# A minibinder across the sheet of proteasome assembly chaperone 4

The binder covered a largely hydrophobic set of strands, and the loops at their edges, on proteasome assembly chaperone 4 from Chironomini midges. It was a 91-residue minibinder that reached this surface with its N-terminal loop and its first and third helices. All structures and outcomes here were computed, not measured, and may be mistaken.

Target sequence: MKSTSTNFNTHLFTGEAAGQIINYRVLKMQDSIFIYIGKKDEEVLNGLAVGLLQPYNEKEAISTCILENKESQDLAQKLTVRLKKPTFISCNLNVDRLIAPIIEKHLIKEINEKPEFF

Starting binder: DERYTLSQFERIIALLQWFAEMVKGIVRKFRKGSGDAKEELRDARKEFIELLESLDDEKIREFARDLVSALERLMRELARRIRRFRRRRRS

Backbone model:
């Protein structure tokens, strides 16, 4: 409805893994969060996943892919528990076992240090 | 084919927000003990079918179909978790 007029907060930050600069965009939506992980100046959705808290146990989440991507789903599962709201993750990088924990640490650090953007 | 224009991306964000609000509403009903998973999925699918018919952008329509599939997977998982929780409370 408002394709050019958005009413959401956007927070940008960066990190480094294996000599590669990783860009993060956090969009606060109405009681939910969308986190984009990718290269600078790209609007791509190579993967997309969502996590939701379980109705009776806020220490656990359920998750699924909207666009198939394992890292997006893994992050959505974990971050939904931390953020306590529906969390969409779009990870648009080639992520292996070495980079995956670094991305998670970047996000957790930012959540802890700047929670007002989440 | 994974690239989107700014206008398309904004539509995707709006769809995700709508999806999140719908799912949160369903979870709230189940938390109160008043939800029926088959009925909620049927109602949600009806809304998505109407949405698909109103969309004129093929990439956005395809994305919306992916979103419906994700909804179905989430609803099945929610139903499983709710049945498990209700069994524990009865025993």
């Amino acid at each position: 409805m408002k394709s050019t007029s958005t009413n959401f907060n956007t927070h940008l930050f960066t990190g480094e893994a294996a000599g590669q600069i990783i860009n993060y965009r956090v969009l606060k939506m109405q009681d939910s969060i969308f986190i984009y992980i990718g290269k600078k100046d790209e609007e791509v959705l190579n993967g997309l996943a969502v996590g939701l808290l379980q109705p009776y146990n806020e220490k656990e989440a359920i998750s699924t892919c909207i666009l198939e991507n394992k890292e997006s789903q893994d992050l959505a599962q974990k971050l939904t528990v931390r953020l306590k709201k529906p969390t969409f993750i779009s990870c648009n990088l080639n992520v292996d076992r070495l980079i995956a924990p670094i991305i998670e640490k970047h996000l957790i650090k930012e959540i802890n240090e700047k929670p007002e953007f989440f | 084919d994974e690239r989107y224009t700014l206008s398309q991306f904004e539509r995707i964000i709006a769809l995700l927000q709508w999806f999140a609000e719908m799912v949160k509403g369903i979870v709230r009903k189940f938390r109160k003990g008043s939800g029926d998973a088959k009925e909620e999925l049927r109602d949600a699918r009806k809304e998505f079918i109407e949405l698909l018919e109103s969309l004129d952008d093929e990439k956005i329509r395809e994305f919306a179909r992916d979103l419906v599939s994700a909804l179905e997977r989430l609803m099945r998982e929610l139903a499983r978790r709710i049945r498990r929780f209700r069994r524990r409370r009865r025993s």

Each design was compared with the parent, the best design up to that point. All substitutions were in the binder.

## The N-terminal loop and helix 1

The first design changed glutamate 2 to isoleucine, arginine 3 to valine and phenylalanine 9 to arginine, and came out far behind in the prediction. The binder's loop had gripped target Val44 and Leu45, partly through a backbone hydrogen bond, while its Phe9 had rested on target Phe34. None of the replacements kept a steady contact, suggesting that this end had loosened.

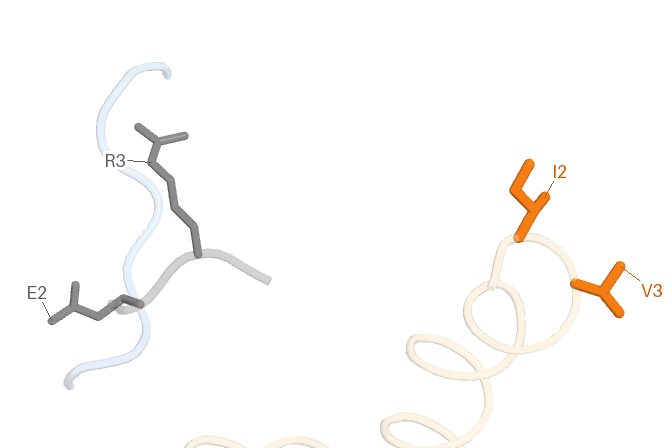
Glutamate 2 to isoleucine and arginine 3 to valine, with the old binder overlaid on the new pose and no target residue near enough to draw (old side chains gray, new orange, target residues blue wherever shown). Each close-up shows one of several predicted models, with close polar atoms joined by dashes; the discussion ignores those that don't recur across predictions.

Arginine 3 to tryptophan, alanine 20 to aspartate, glutamate 21 to aspartate and arginine 73 to glutamine together fell far behind. The tryptophan added contact with target Glu43, but the loop's backbone bond to target Leu45 disappeared, as did position 73's bond to target Cys65. Binder Asp20 hydrogen-bonded to target Ser32, yet placed a charge against target Phe88, probably at a cost in lost hydration.

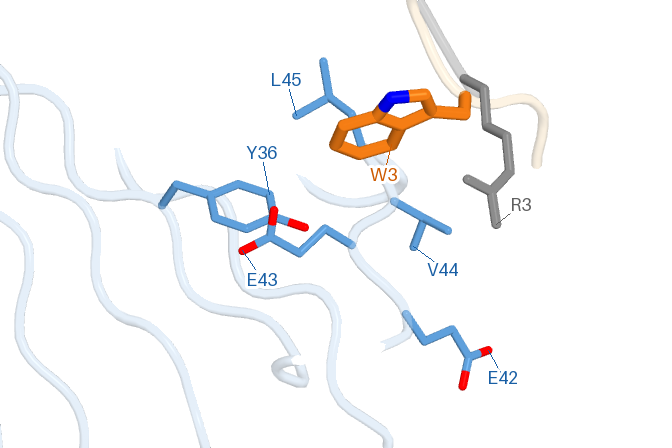
Arginine 3 to tryptophan, near target Tyr36, Glu43, Val44 and Leu45.

With phenylalanine 9 to leucine, glutamate 10 to lysine and valine 23 to threonine, the prediction put the design behind. The leucine lost the aromatic contact with target Phe34, and the lysine only grazed target Asn7. The threonine still met target Leu52, though a hydroxyl may have suited that greasy neighbor less than a methyl.

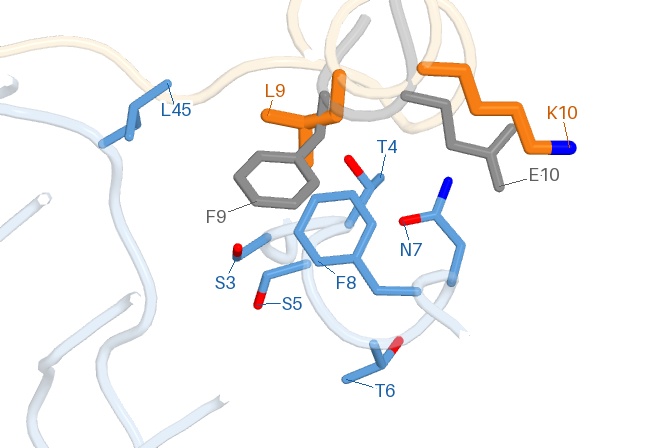
Glutamate 10 to lysine and phenylalanine 9 to leucine, with target Thr6, Asn7, Phe8 and Leu45.

## Helix 3 and the strand beneath it

Aspartate 66 to asparagine, glutamate 77 to aspartate and leucine 78 to isoleucine came out level with the parent. Binder positions 77 and 78 both stayed on target Ile62, although 78 left target Pro55. The asparagine touched target Ile66 as well as Leu67. These conservative substitutions apparently preserved enough of the helix's fit.

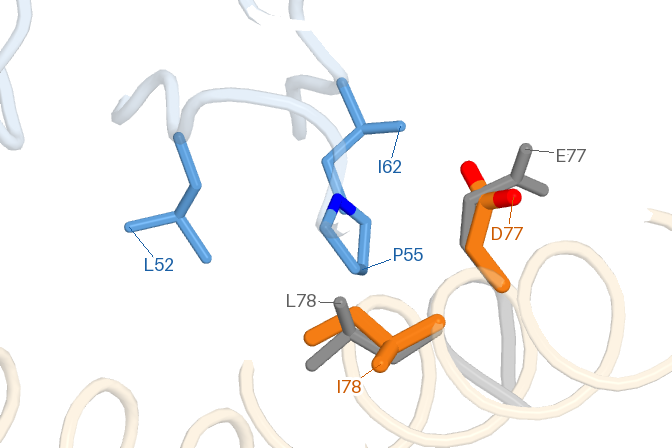
Leucine 78 to isoleucine and glutamate 77 to aspartate, beside target Leu52, Pro55 and Ile62.

Next came arginine 3 to lysine, phenylalanine 9 to tyrosine, phenylalanine 63 to leucine and arginine 86 to lysine, which finished far behind. Binder Phe63 had spanned target Leu48 and Ile66, whereas the leucine reached only target Leu67. The binder's loop also lost contacts with target Val44 and Leu45, and the tyrosine merely brushed target Phe34, so the harm could have arisen in several places.

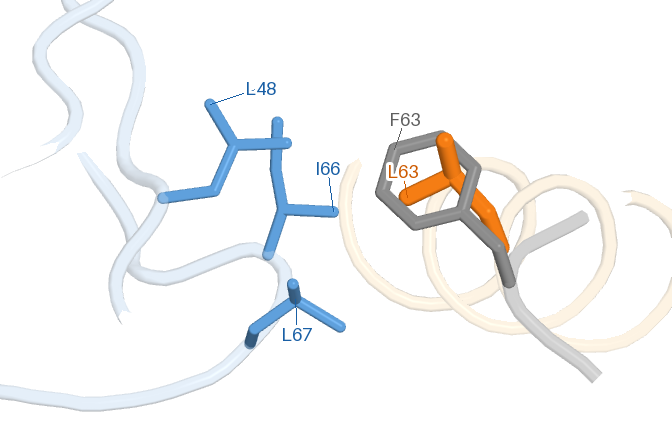
Phenylalanine 63 to leucine, with target Leu48, Ile66 and Leu67.

Combining arginine 3 to tyrosine, phenylalanine 63 to serine and alanine 70 to serine left the design far behind in the prediction. No reliable placement emerged, so new contacts could not be read. Both serines replaced nonpolar side chains that had covered target Ile66, a plausible source of the loss.

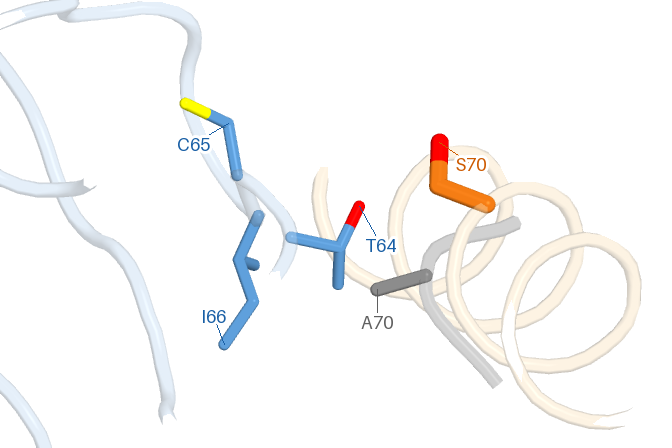
Alanine 70 to serine, overlaid on the earlier pose beside target Thr64, Cys65 and Ile66.

## Helix 1 and the loops around the sheet

A design carrying aspartate 1 to glycine, alanine 14 to glutamate, lysine 24 to leucine and valine 27 to arginine came out ahead in the prediction. The valine had touched only target Pro55. The longer arginine also lay along target Leu52 and Leu53, hydrogen-bonded to the Leu53 and Gln54 backbone, and formed a salt bridge with target Glu58. Binder Leu24 traded polar bonds to target Asp31 for simple contact, the glycine's backbone bonded to target Asn46, and the glutamate made no steady contact. No substitution could be credited alone, and all four passed into the new parent.

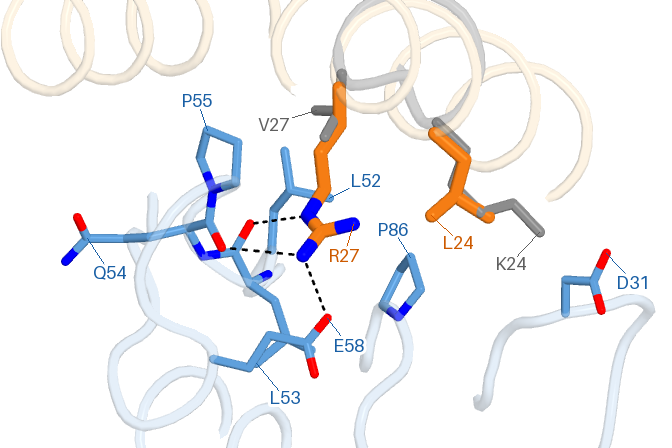
Valine 27 to arginine and lysine 24 to leucine, with target Asp31, Leu52, Pro55, Glu58 and Pro86.

Tyrosine 4 to methionine, glutamine 17 to arginine and phenylalanine 19 to arginine landed far behind this parent, and the model could not place the binder with confidence. Binder Phe19 had lain against target Val50 and Phe88, where a charged group would probably have been hard to bury.

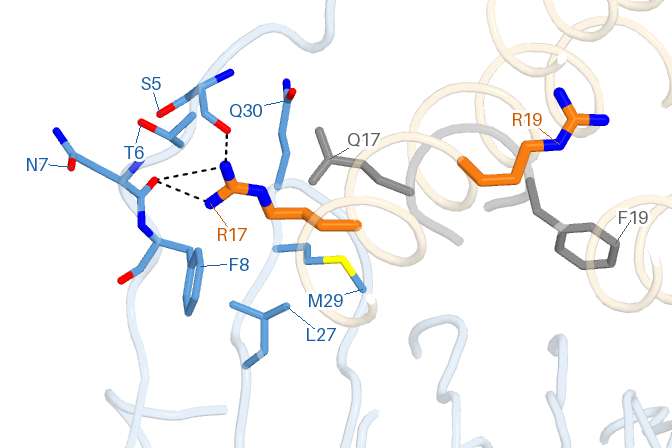
Glutamine 17 to arginine and phenylalanine 19 to arginine, with target Phe8, Leu27, Met29 and Gln30.

The prediction placed arginine 27 to asparagine, alanine 70 to valine and isoleucine 82 to tryptophan behind the parent. The short asparagine gave up the arginine's network and scarcely reached target Pro55. The valine stayed on target Ile66, but the tryptophan left target Tyr56, and binder Phe30 and Arg31 lost their bonds to that loop. A weaker hold there was a likely explanation.

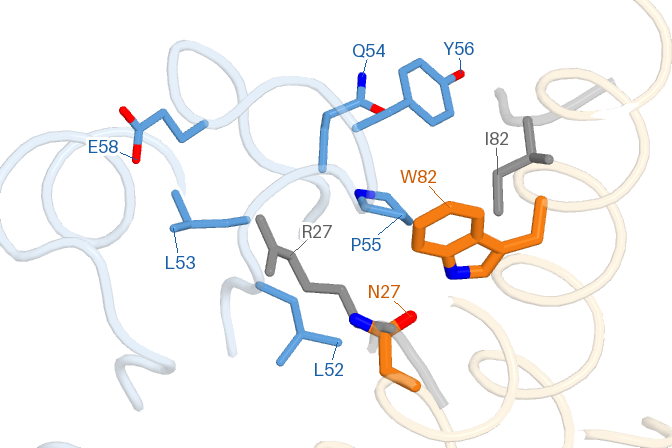
Arginine 27 to asparagine and isoleucine 82 to tryptophan, around target Leu52, Pro55, Tyr56 and Glu58.

## The center of the sheet

Arginine 3 to phenylalanine, alanine 20 to arginine, valine 23 to isoleucine and phenylalanine 63 to arginine came out far behind. Binder positions 3 and 23 kept their partners. Binder Arg20 left target Phe88 to hydrogen-bond with target Gln30 and Ser32, while binder Arg63 abandoned target Leu48 and Ile66 for Leu67. The new polar bonds seemed poor compensation for the lost hydrophobic cover.

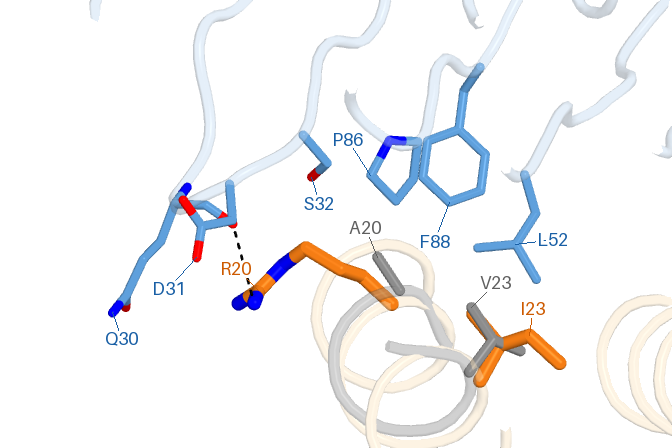
Alanine 20 to arginine and valine 23 to isoleucine, with target Gln30, Ser32, Leu52 and Phe88.

Another design took isoleucine 13 to alanine, phenylalanine 19 to leucine, leucine 67 to alanine and arginine 81 to leucine. It trailed far behind in the prediction. The alanines withdrew from target Leu27 and Phe34 and almost entirely from Ile66, probably leaving gaps. Binder Leu19 lost target Val50, and binder Leu81 could not keep the salt bridge to target Glu60.

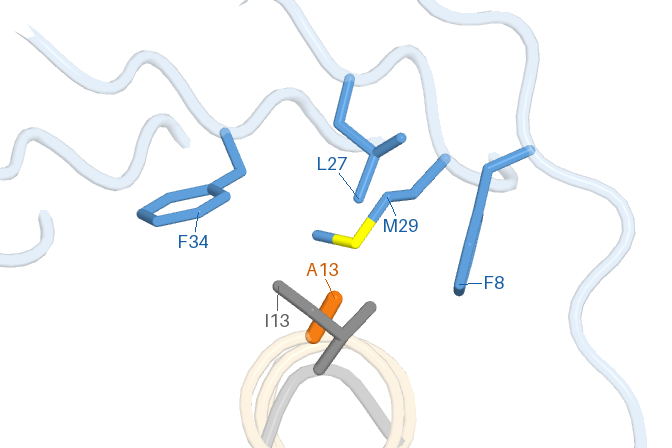
Isoleucine 13 to alanine, facing target Phe8, Leu27, Met29 and Phe34.

Glutamate 2 to alanine, leucine 16 to tyrosine, phenylalanine 85 to tyrosine and arginine 86 to tyrosine put the design far behind, with no dependable model of the complex. Binder Leu16 had sat among target Phe34, Leu48 and Phe88. A larger ring bearing a hydroxyl may not have fitted there, though this substitution was never tried alone.

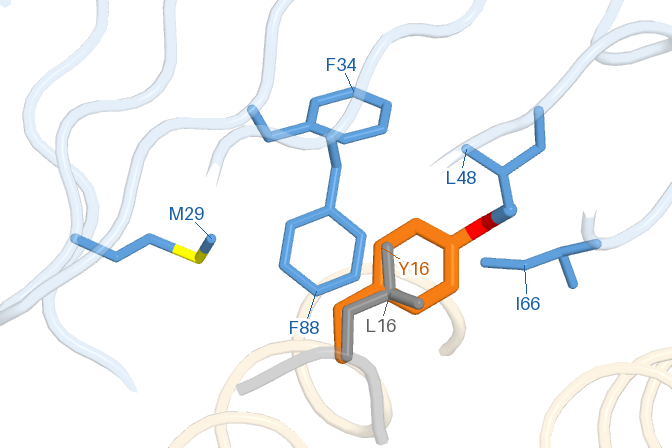
Leucine 16 to tyrosine, among target Met29, Phe34, Leu48, Ile66 and Phe88.

## Both helices and the edges of the site

Arginine 3 to glutamate, phenylalanine 19 to isoleucine, leucine 78 to tryptophan and phenylalanine 85 to isoleucine came out about even. The tryptophan added contact with target Leu52 and a hydrogen bond to the target's Leu53 backbone, both of which binder Arg27 lost, perhaps making this an equal exchange. Binder positions 3 and 85 kept their partners. Position 19 lost steady contact, so its ring appeared dispensable in this combination.

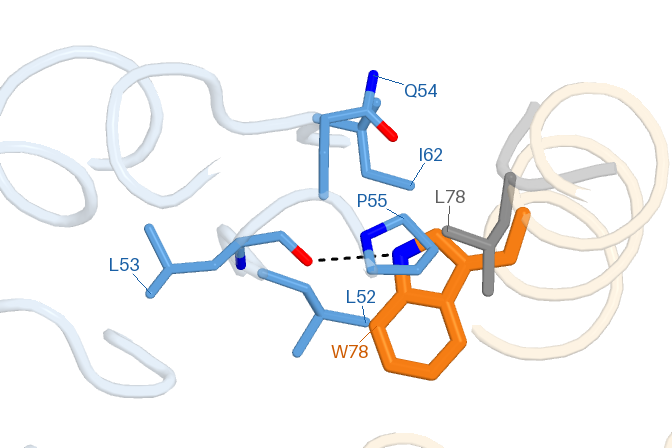
Leucine 78 to tryptophan, with target Leu52, Leu53, Pro55 and Ile62.

When arginine 27 to asparagine was joined by phenylalanine 30 to tryptophan, leucine 67 to alanine and alanine 70 to leucine, the design came out far behind. Its position on the target was too uncertain to interpret. The substitutions had altered residues holding both the target's Pro55 loop and its Ile66, and either site could have been responsible.

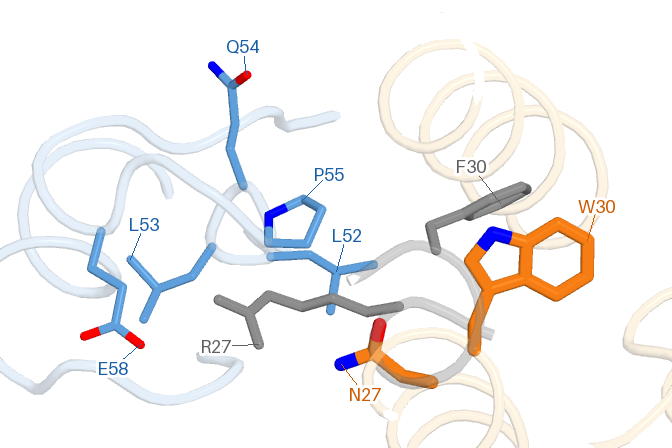
Arginine 27 to asparagine and phenylalanine 30 to tryptophan, near target Leu52, Gln54, Pro55 and Glu58.

Tyrosine 4 to isoleucine, isoleucine 12 to methionine, alanine 20 to valine and isoleucine 82 to tyrosine made little difference to the prediction. Binder positions 4 and 12 both rested on target Leu45, and the tyrosine kept target Tyr56 but not Pro55. The valine retained target Phe88 and reached Ser32, suggesting room for a small nonpolar addition.

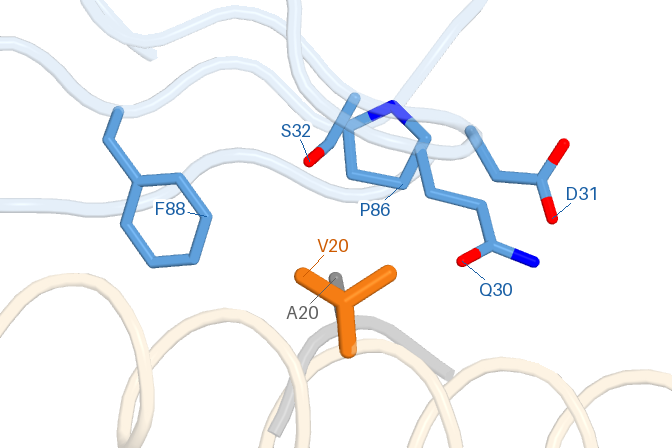
Alanine 20 to valine, beside target Ser32, Pro86 and Phe88.

Glutamate 2 to isoleucine, phenylalanine 9 to arginine and aspartate 66 to lysine finished level with the parent. The isoleucine kept the backbone bond to target Leu45, the arginine exchanged target Phe34 for a salt bridge with target Glu43, and the lysine stayed on target Leu67. The first two substitutions had also appeared in the first design, so its loss probably depended on valine 3 or on the different parent.

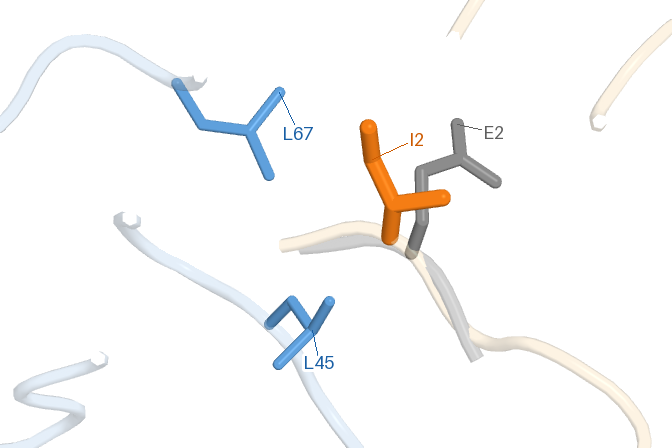
Glutamate 2 to isoleucine, with target Leu45 and Leu67.

Glutamate 2 to isoleucine, valine 23 to methionine and arginine 27 to leucine moved ahead in the prediction, and the design became the parent. The backbone bond to target Leu45 persisted, and the methionine met target Leu52 as the valine had. The leucine shed the arginine's polar bonds but still covered target Leu52 and Pro55, which asparagine had not managed. Nonpolar reach may therefore have mattered more than charge, although the contacts did not fully explain the gain.

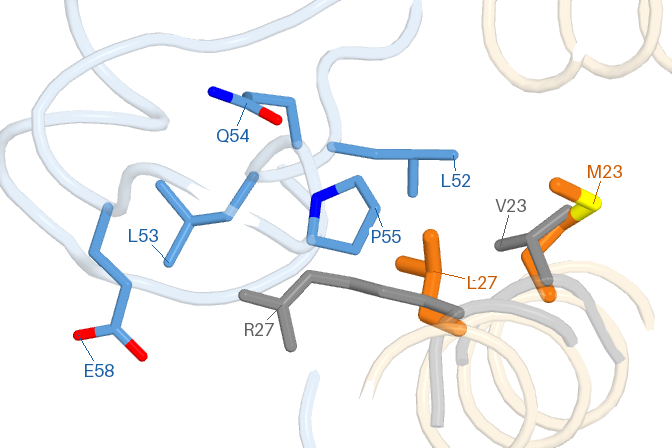
Arginine 27 to leucine and valine 23 to methionine, with target Leu52, Gln54, Pro55 and Glu58.

Isoleucine 13 to valine, alanine 20 to leucine and glutamate 77 to isoleucine came out behind that parent. The shorter valine kept target Leu27 and touched Phe8, but lost Phe34. The other two retained their partners, target Pro86 and Phe88 for position 20 and Ile62 for position 77. Poorer filling at 13 or crowding at 20 could have accounted for the drop.

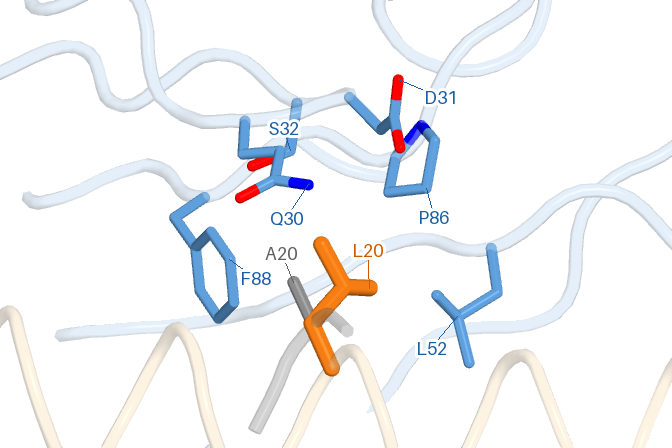
Alanine 20 to leucine, near target Ser32, Pro86 and Phe88.

## What the target asked of a binder

The best design came out ahead of the start, with a confidently predicted interface. It carried Gly1, Ile2, Glu14, Met23, Leu24 and Leu27.

Final binder: GIRYTLSQFERIIELLQWFAEMMLGILRKFRKGSGDAKEELRDARKEFIELLESLDDEKIREFARDLVSALERLMRELARRIRRFRRRRRS

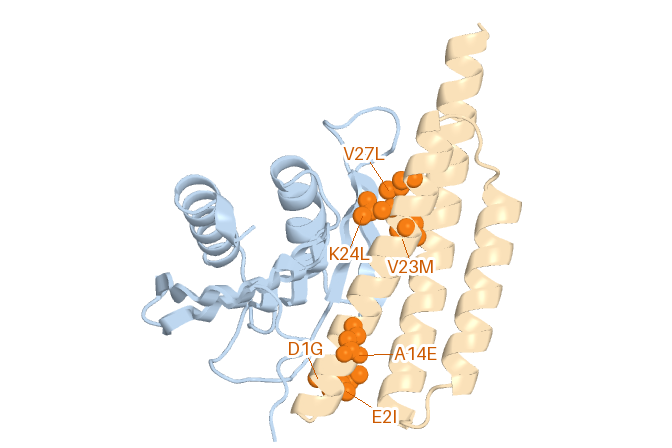
The final complex, with the target pale blue, the binder pale orange and side chains that differ from the start as orange spheres.

The predictions favored continuous hydrophobic cover of the sheet. Binder Ile13 and Leu16 covered target Leu27, Phe34, Leu48 and Phe88, while binder Phe63, Leu67 and Ala70 surrounded target Ile66. Every design altering one of these fell behind, always alongside other substitutions. Position 20 appeared to need a small nonpolar residue, alanine or valine.

Around target Leu52 and Pro55, the predictions favored methionine at binder position 23 together with leucine at 27, supported by binder Leu74 and Leu78 on target Ile62. Polar bonds lined the edges: the binder's N-terminal backbone paired with target Leu45, its Arg73 bonded to target Thr64 and Cys65, and its Arg81 met target Glu60. Binder positions 66, 78 and 85 tolerated some variety.

The predictions argued against charge at binder positions 19, 20 and 63, asparagine at 27, smaller side chains at 13, 63 and 67, and tyrosine at 16.